The binder, a nanobody, covered a largely helical surface of actin-related protein 2/3 complex subunit 5 from Basidiomycota. One helix there presented a row of mostly charged side chains, with a leucine from the neighbouring helix and a polar loop alongside. All structures and binding outcomes described here were predicted by computer, not measured.

Target sequence: MDNFRKIDIDQYDEDAITNEELVEPYPKSAEDALVEAKAKSTEVRTLIGRGDTAGALSLVLSDYPYGPEVEDAKHVTLQSLLEIVNSTKSSDISNAVKSISIDQRDALMKYLYKGLELGGEREGINCAVLLGWHERLTEVAGTGCIVRVLSDRRRV

Starting nanobody: QVQLVESGGGSVQAGGSLRLSCAASGYTNDILIMGWFRQAPGKEREGVAALIRVSGRTYYADSVKGRFTVSLDNAKNTVYLQMNSLKPEDTALYYCAATRRFNPRYVFKPSYYYWGQGTQVTVSA

Here is the predicted structure of the unmutated complex.
């Protein structure tokens, strides 16, 4: 059996400063991350086209790229997320959020904050839509989700 | 942690059918692709069929197209391989595999993260 390539590099120099600032490195090369993000983007458009918001979210929010070494993949992933939220009727948001996992709800909240941050800089982002999602997600996931997201160093 | 358990292997004569099952347990919510692989004695492990969990999109190796069907029962977290019109060259140890990575261009590469122990399929001439 060819079980492989688990490269999990924990840093051993953390005794110097603070342990809560240590974050597992994102385990994929920038090339692999980008290829996977583009493949997900294609499948997301299929899922959107058939009205499967929960499936599209589950795909994008699983194994999402983070950290400073995978910026192209992060951009593609964010655009896929924005396509999902912009294409979803307001009445469907709560059911979509209820149909994804707790970890995926936390990831979704990170992307909503990222989109709101960028909305002050870019015209292509509809902050009213993002705020509507934020409200529905907070109702489902509770404010503990927000606390976890604000302390999460895995930047999208 | 995800665990995969295969069942349904056995011996059949050429032209026969078998249905393999792979029950997944543990934290399966993030599994994106599930696949079937096989390894005959003295050969490299090869991909046979794969399925994207959320969309149901399926992939088949050319050697099994039209004869094998992969399917998923999400309620049971179980993937199936229906094998029809079996040939002696289908004799192999069949493995179930699952991954959280999404690389559908390479669904038949044996780089999946989770693997079952395998179930033997033997097809007599």
């Amino acid at each position: 059996m060819d079980n492989f390539r688990k490269i999990d590099i924990d840093q051993y120099d953390e005794d110097a400063i603070t342990n809560e600032e240590l974050v597992e490195p994102y385990p994929k090369s920038a090339e692999d991350a980008l290829v996977e993000a583009k493949a997900k983007s294609t499948e997301v458009r299929t899922l959107i086209g058939r009205g499967d918001t929960a499936g599209a979210l589950s795909l994008v929010l699983s194994d999402y790229p983070y950290g400073p070494e995978v910026e192209d993949a992060k951009h593609v992933t964010l655009q896929s997320l924005l396509e999902i939220v912009n294409s979803t009727k307001s009445s469907d948001i709560s059911n979509a959020v209820k149909s994804i996992s707790i970890d995926q709800r936390d990831a979704l909240m990170k992307y909503l904050y990222k989109g709101l941050e960028l909305g002050g800089e870019r015209e292509g982002i509809n902050c009213a839509v993002l705020l509507g999602w934020h409200e529905r997600l907070t109702e489902v996931a509770g404010t503990g989700c927000i606390v976890r997201v604000l302390s999460d160093r895995r930047r999208v | 942690q995800v665990q995969l358990v295969e069942s349904g292997g056995g011996s059949v004569q050429a032209g026969g059918s078998l249905r393999l099952s792979c029950a997944a347990s543990g934290y399966t919510n993030d599994i994106l692709i599930m696949g079937w692989f096989r390894q005959a004695p003295g050969k490299e492990r090869e991909g046979v069929a794969a399925l994207i969990r959320v969309s149901g999109r399926t992939y088949y190796a050319d050697s099994v197209k039209g004869r094998f069907t992969v399917s998923l029962d999400n309620a049971k977290n179980t993937v199936y391989l229906q094998m029809n019109s079996l040939k002696p060259e289908d004799t192999a140890l069949y493995y179930c595999a699952a991954t959280r990575r999404f690389n559908p261009r390479y669904v038949f590469k044996p780089s999946y993260y989770y693997w079952g122990q395998g179930t033997q399929v033997t097809v007599s001439a």

Residues are numbered sequentially along each chain, not by an antibody scheme. At the start, the binder's CDR2 loop met target Glu43 and Arg50, CDR3 lay along the helix from target Glu36 to Glu43, and CDR1 touched target Leu59 and Ser62. Each candidate was made from the best design so far, called the reference, and compared with it.

## Candidate 1

The binder received isoleucine in place of Arg57, a CDR2 residue that formed a salt bridge with target Glu43. Predicted affinity fell sharply, and the starting design remained the reference. The variant could not be placed reliably on the target, probably because a hydrocarbon side chain offers a carboxylate neither charge nor hydrogen bonds.

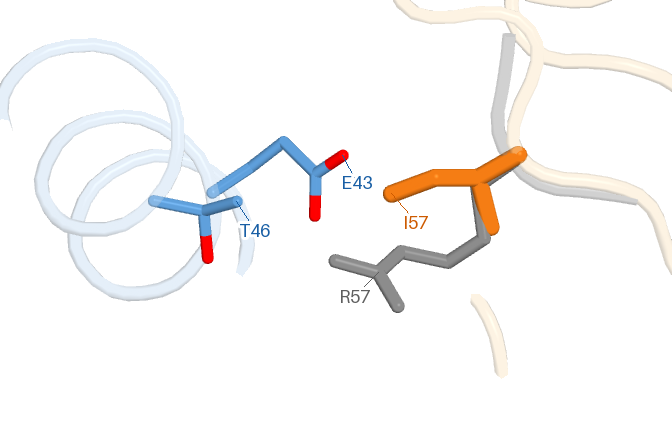
Isoleucine (orange) in place of Arg57 (gray), with target Glu43 and Thr46 (blue) and the variant laid onto the earlier pose. Here and below, any dashes link polar atoms that lie close in one sampled model; the text follows the consensus of the predictions, so the two can differ.

## Candidate 2

Serine went in place of Arg101 in CDR3, which rested against the similarly charged target Lys28. Predicted affinity fell, so arginine stayed. The serine only grazed target Lys28, Glu36 and Asp63. Any relief from repulsion was apparently outweighed by losing a long, positive side chain near acidic residues.

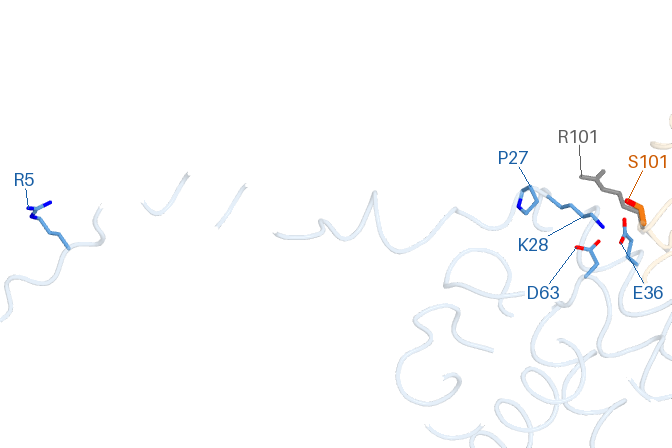
Serine in place of Arg101, with target residues including Lys28, Glu36 and Asp63.

## Candidate 3

This candidate had serine in place of Ile52, a CDR2 residue in marginal contact with target Glu43. A large fall in predicted affinity left the reference unchanged. No dependable binding geometry emerged. So light a contact did not explain the loss, though isoleucine's bulk may have supported the loop.

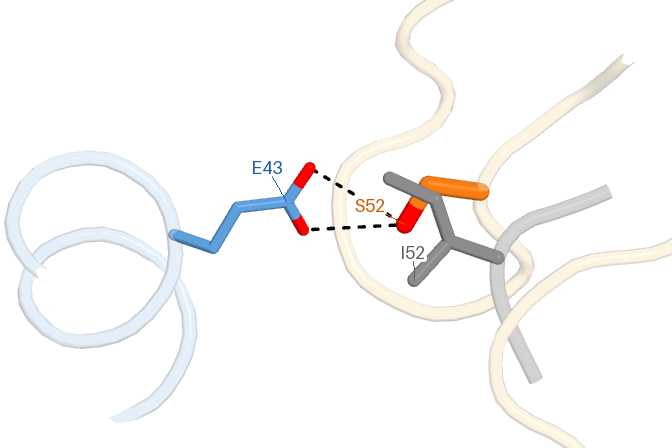
Serine in place of Ile52, with target Glu43.

## Candidate 4

Two substitutions came together: asparagine in place of Arg57 in CDR2 and histidine in place of Arg100 in CDR3. The first arginine paired with target Glu43, while the second only brushed target Asp63. Predicted affinity fell steeply, and neither was kept. The modelled complex was too uncertain to read. Losing the salt bridge could have been enough, but the two effects were not separated.

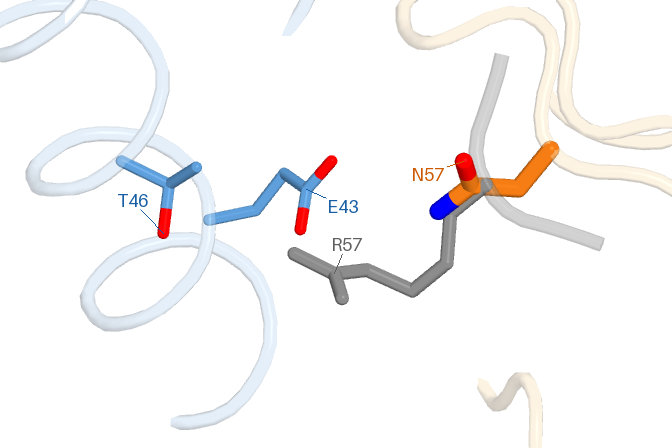
Asparagine in place of Arg57, with target Glu43 and Thr46.

## Candidate 5

In CDR1, isoleucine stood in place of Tyr27, which had no consistent contact with the target. Predicted affinity rose, and this candidate became the reference. The isoleucine made no steady contact either, but nearby binder Asn29 gained a hydrogen bond to target Gln104. The benefit was probably indirect, through the way the loop settled.

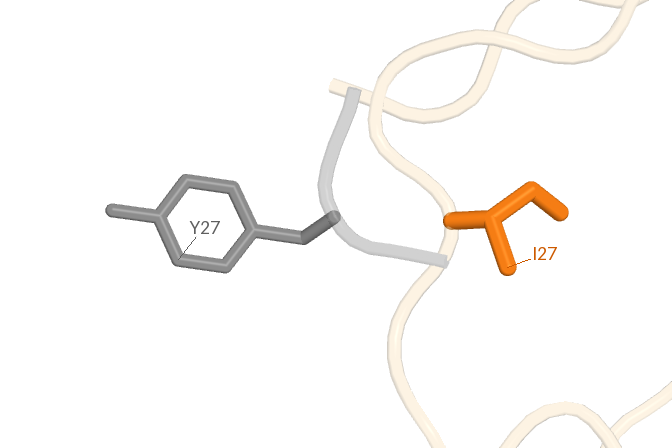
Isoleucine in place of Tyr27, with the old binder laid onto the new pose and no target residue close enough to draw.

## Candidate 6

Tyrosine was tried in place of Leu32, the CDR1 residue lying against target Leu59 and Ser62. Predicted affinity fell, and leucine was retained. Tyrosine kept those contacts, reached target Lys40 and hydrogen-bonded to target Asp63. However, binder Arg101 and Asn103 lost their packing against target Lys28 and Glu36, respectively, suggesting that the larger ring made room at CDR3's expense.

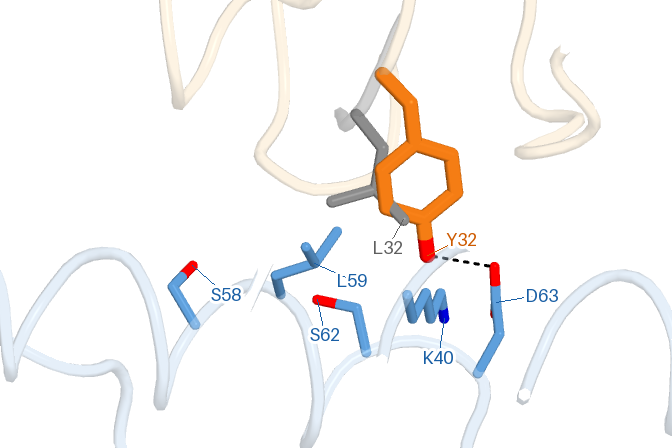
Tyrosine in place of Leu32, with target Lys40, Ser58, Leu59, Ser62 and Asp63.

## Candidate 7

Phenylalanine in place of Ser55 in CDR2 was combined with glycine in place of Arg105 in CDR3. The serine hydrogen-bonded to target Glu43, touched target Leu47 and made a backbone hydrogen bond with target Arg50. The arginine formed a salt bridge with target Glu31.

Predicted affinity fell far below that of the reference, and both substitutions were dropped. No credible bound arrangement remained. Crowding by the ring, lost polar bonds or a looser CDR3 could each have contributed.

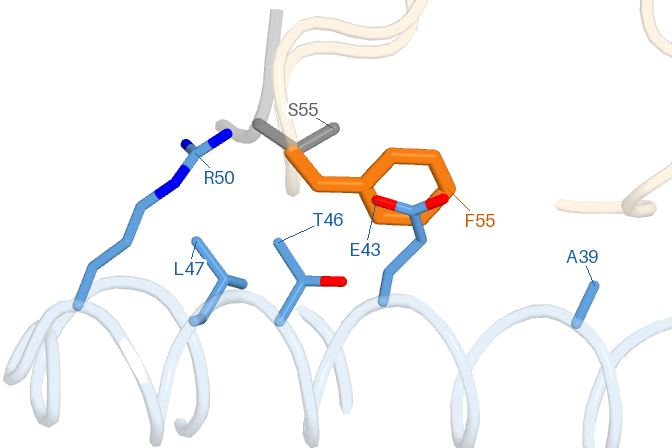
Phenylalanine in place of Ser55, laid onto the earlier pose, with target residues including Glu43, Leu47 and Arg50.

## Candidate 8

CDR3 took leucine in place of Asn103, which touched and hydrogen-bonded to target Glu36. Predicted affinity held about level, and the reference stood. Leucine lay against target Val35 and Glu36, so added nonpolar contact may have offset the missing hydrogen bond.

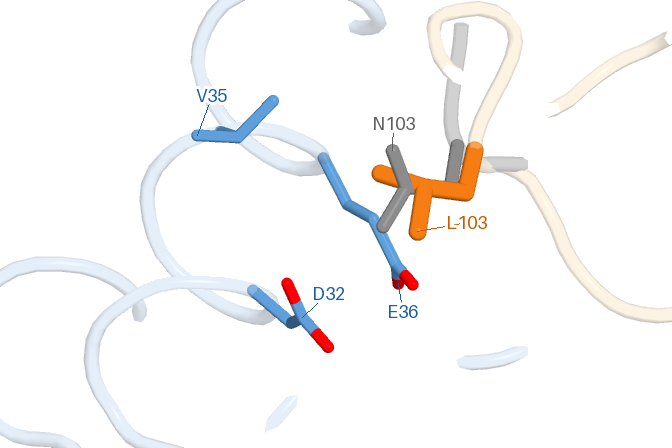
Leucine in place of Asn103, with target Asp32, Val35 and Glu36.

## Candidate 9

This candidate carried asparagine in place of Asp30 in CDR1 and leucine in place of Pro110 in CDR3. The aspartate grazed target Ser62 and Gln104, and the proline had no lasting target contact. Predicted affinity rose, and both substitutions entered the reference.

The asparagine only brushed target Ser62 and Asp63, and the leucine found no steady partner. Elsewhere, salt bridges formed from binder Arg100 to target Asp63 and from binder Arg101 to target Asp32, although some packing was lost. Removing a negative charge beside an acidic surface plausibly helped, but neither substitution was tested alone.

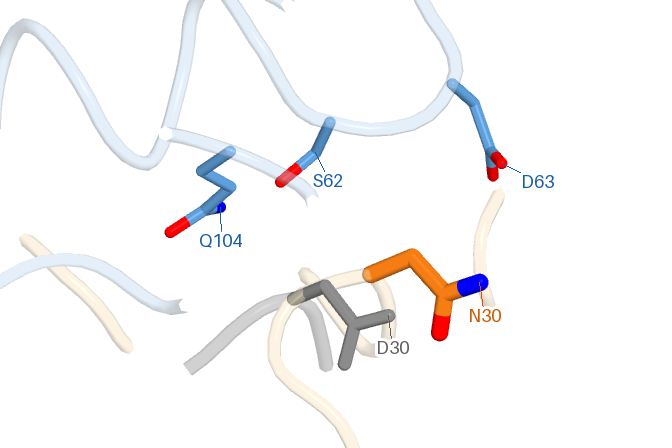
Asparagine in place of Asp30, with target Ser62, Asp63 and Gln104.

## Candidate 10

Threonine went in place of Pro104, a CDR3 residue that lightly touched target Ala39. The result was a fall in predicted affinity, so proline stayed. Threonine hydrogen-bonded to target Glu36 through side chain and backbone, but the binder shifted. CDR1 gained contacts, while CDR2 lost packing on target Leu59 and Glu43, and binder Arg100 lost its salt bridge. The shift seemingly cost more than the new bonds returned.

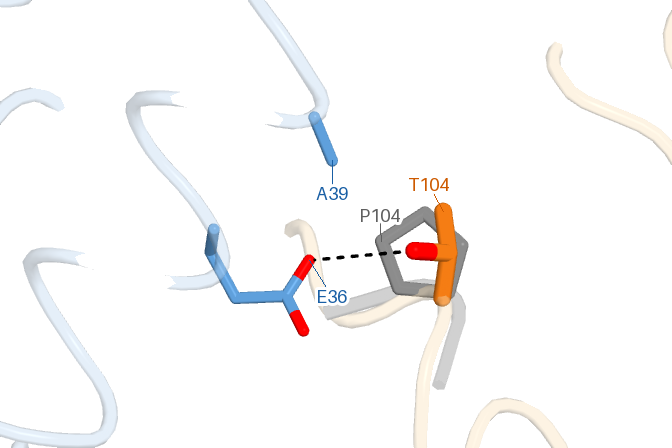
Threonine in place of Pro104, with target Glu36 and Ala39 and the old binder laid onto the new pose.

## Candidate 11

Leucine was tried in place of Tyr106, a CDR3 residue without a regular partner on the target. Predicted affinity rose, making this the new reference. Leucine likewise had no steady contact, yet binder Asn30 now nestled against target Ser62 and Asp63 and hydrogen-bonded to the latter's backbone. A small adjustment among the loops may have been responsible, though the contacts did not show how.

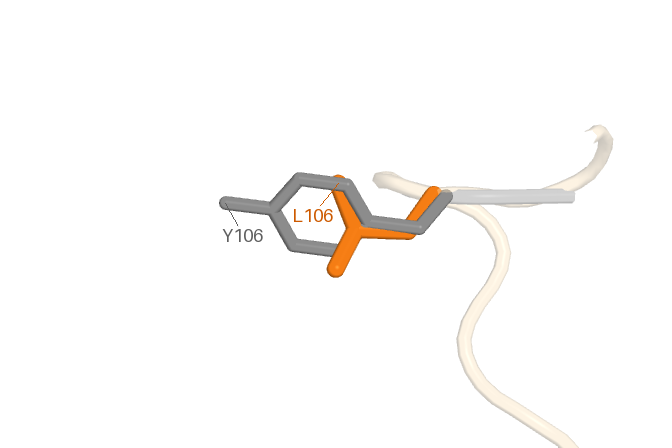
Leucine in place of Tyr106, with no target residue near enough to draw.

## Candidate 12

CDR2 received tyrosine in place of Arg57, which by now hydrogen-bonded to target Thr46 as well as pairing with target Glu43. Predicted affinity fell heavily, and arginine was kept. The binder had no well-defined position on the target. Tyrosine is large and can donate a hydrogen bond, so the missing positive charge was the likeliest cause, consistent with the other replacements here.

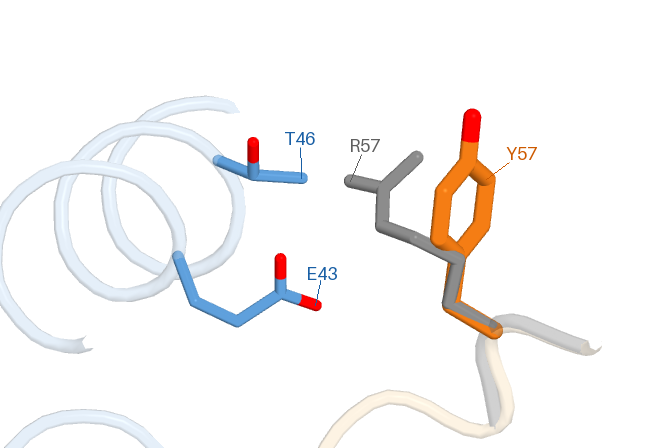
Tyrosine in place of Arg57, laid onto the earlier pose, with target Glu43 and Thr46.

## Candidate 13

Alanine stood in place of Pro104 in CDR3, which still only skimmed target Ala39. The fall in predicted affinity was large, and the reference was unchanged. Alanine made no stable contact, and binder Asn103 came away from target Val35. These small changes hardly explained the loss. Since threonine also did worse, proline's rigid ring probably helped to shape the loop.

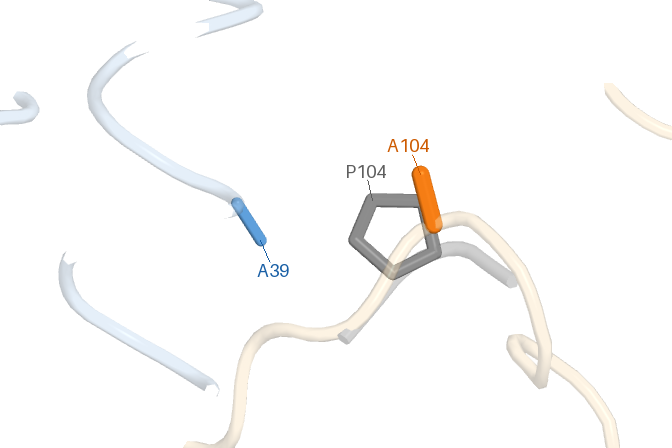
Alanine in place of Pro104, with target Ala39.

## Candidate 14

Histidine went in place of Asn29 in CDR1, which made a backbone hydrogen bond with target Ser62 and both touched and hydrogen-bonded to target Gln104. Predicted affinity was essentially unchanged, and the substitution was not carried forward. Histidine kept the backbone bond, leaned on both residues and hydrogen-bonded to target Ser101 instead of Gln104, apparently an even trade.

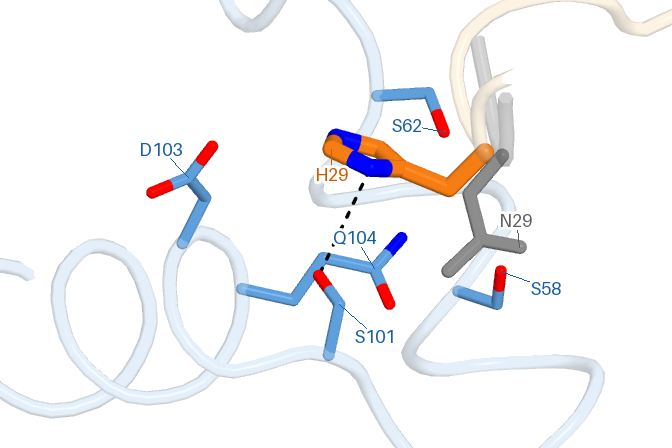
Histidine in place of Asn29, with target residues including Ser62, Ser101 and Gln104.

## Candidate 15

This candidate had glycine in place of Ser55, the CDR2 residue that touched and hydrogen-bonded to target Glu43 and made a backbone bond with target Arg50. Predicted affinity fell sharply, so serine remained. Glycine scarcely reached target Leu47 and Arg50, and binder Asn29 lost its hold on target Ser62 and Gln104. The serine's bonds may thus have helped to seat the whole binder.

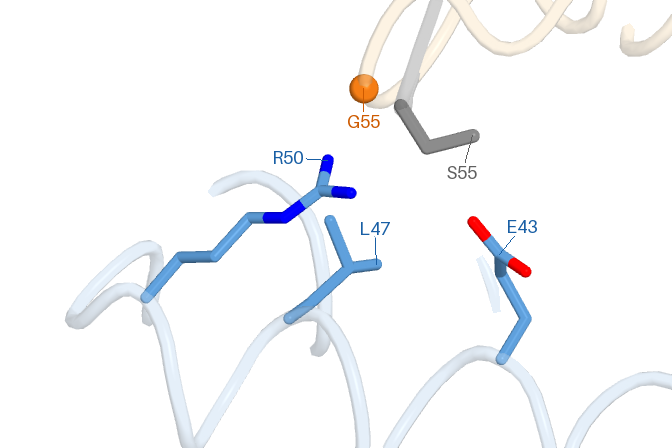
Glycine in place of Ser55, with target Glu43, Leu47 and Arg50.

## Candidate 16

CDR1 took leucine in place of Asn30, which lay against target Ser62 and Asp63 and bonded to the latter's backbone. Predicted affinity fell, and the reference kept asparagine. Leucine had no persistent contact, and binder Asn29 again let go of target Ser62 and Gln104. This site seemed to suit a neutral hydrogen-bond donor, which neither leucine nor the original aspartate side chain provides.

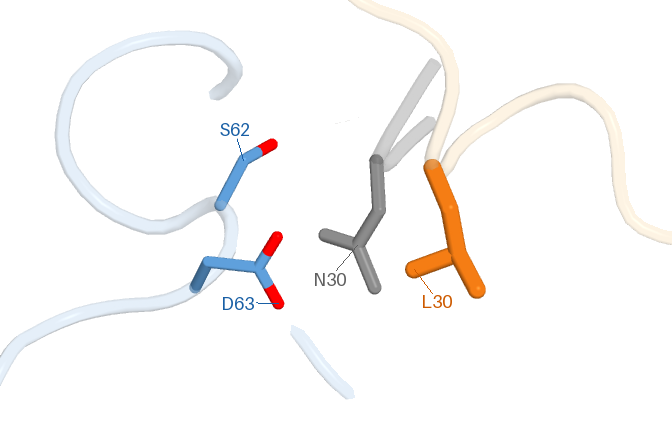
Leucine in place of Asn30, with target Ser62 and Asp63.

## Candidate 17

Methionine was tried in place of Phe102 in CDR3, which sat among target Ala39, Lys40, Glu43 and Leu59 and made a backbone hydrogen bond with target Glu36. Predicted affinity fell, and phenylalanine stayed. Methionine preserved that bond and the contacts along the charged helix but missed target Leu59. The broad, rigid ring probably spanned the two helices better.

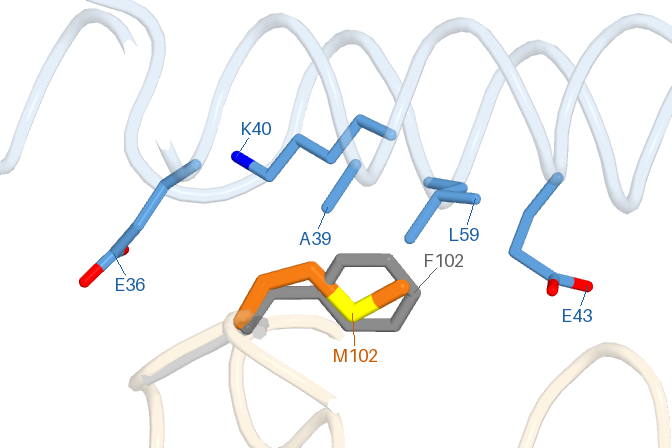
Methionine in place of Phe102, with target Glu36, Ala39, Lys40, Glu43 and Leu59.

## The resulting design

Candidate 11 was the best overall, with isoleucine in place of Tyr27, asparagine in place of Asp30, and leucine in place of both Tyr106 and Pro110. Its predicted affinity had risen far above that of the start, and its interface was modelled with confidence.

Final nanobody: QVQLVESGGGSVQAGGSLRLSCAASGITNNILIMGWFRQAPGKEREGVAALIRVSGRTYYADSVKGRFTVSLDNAKNTVYLQMNSLKPEDTALYYCAATRRFNPRLVFKLSYYYWGQGTQVTVSA

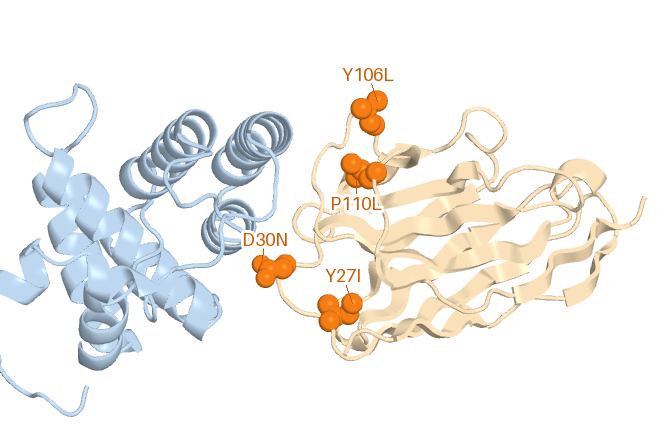
The whole final complex, with the target pale blue, the binder pale orange and the side chains that differ from the start as orange spheres.

## What the predictions favored

Around target Glu43, the predictions favored a positive charge and a small hydrogen-bonding side chain, supplied by binder Arg57 and Ser55. Around target Leu59, they preferred an aromatic ring at binder position 102 and leucine over the bulkier tyrosine at 32. Binder Arg100 and Arg101 matched the acidic target residues Asp63, Asp32 and Glu36. Near target Ser62, neutral polar side chains suited CDR1: asparagine at 30, and asparagine or histidine at 29. Binder position 103 accepted either asparagine or leucine.

The predictions argued against removing the charge at binder positions 57 or 101, giving up the serine at 55, or putting a nonpolar side chain at 30. They also favored keeping binder Ile52 and Pro104, which probably shaped their loops. New hydrogen bonds did not pay when other contacts were displaced. The gains in predicted affinity came from positions that had little or no target contact, and they left the central side chains in place.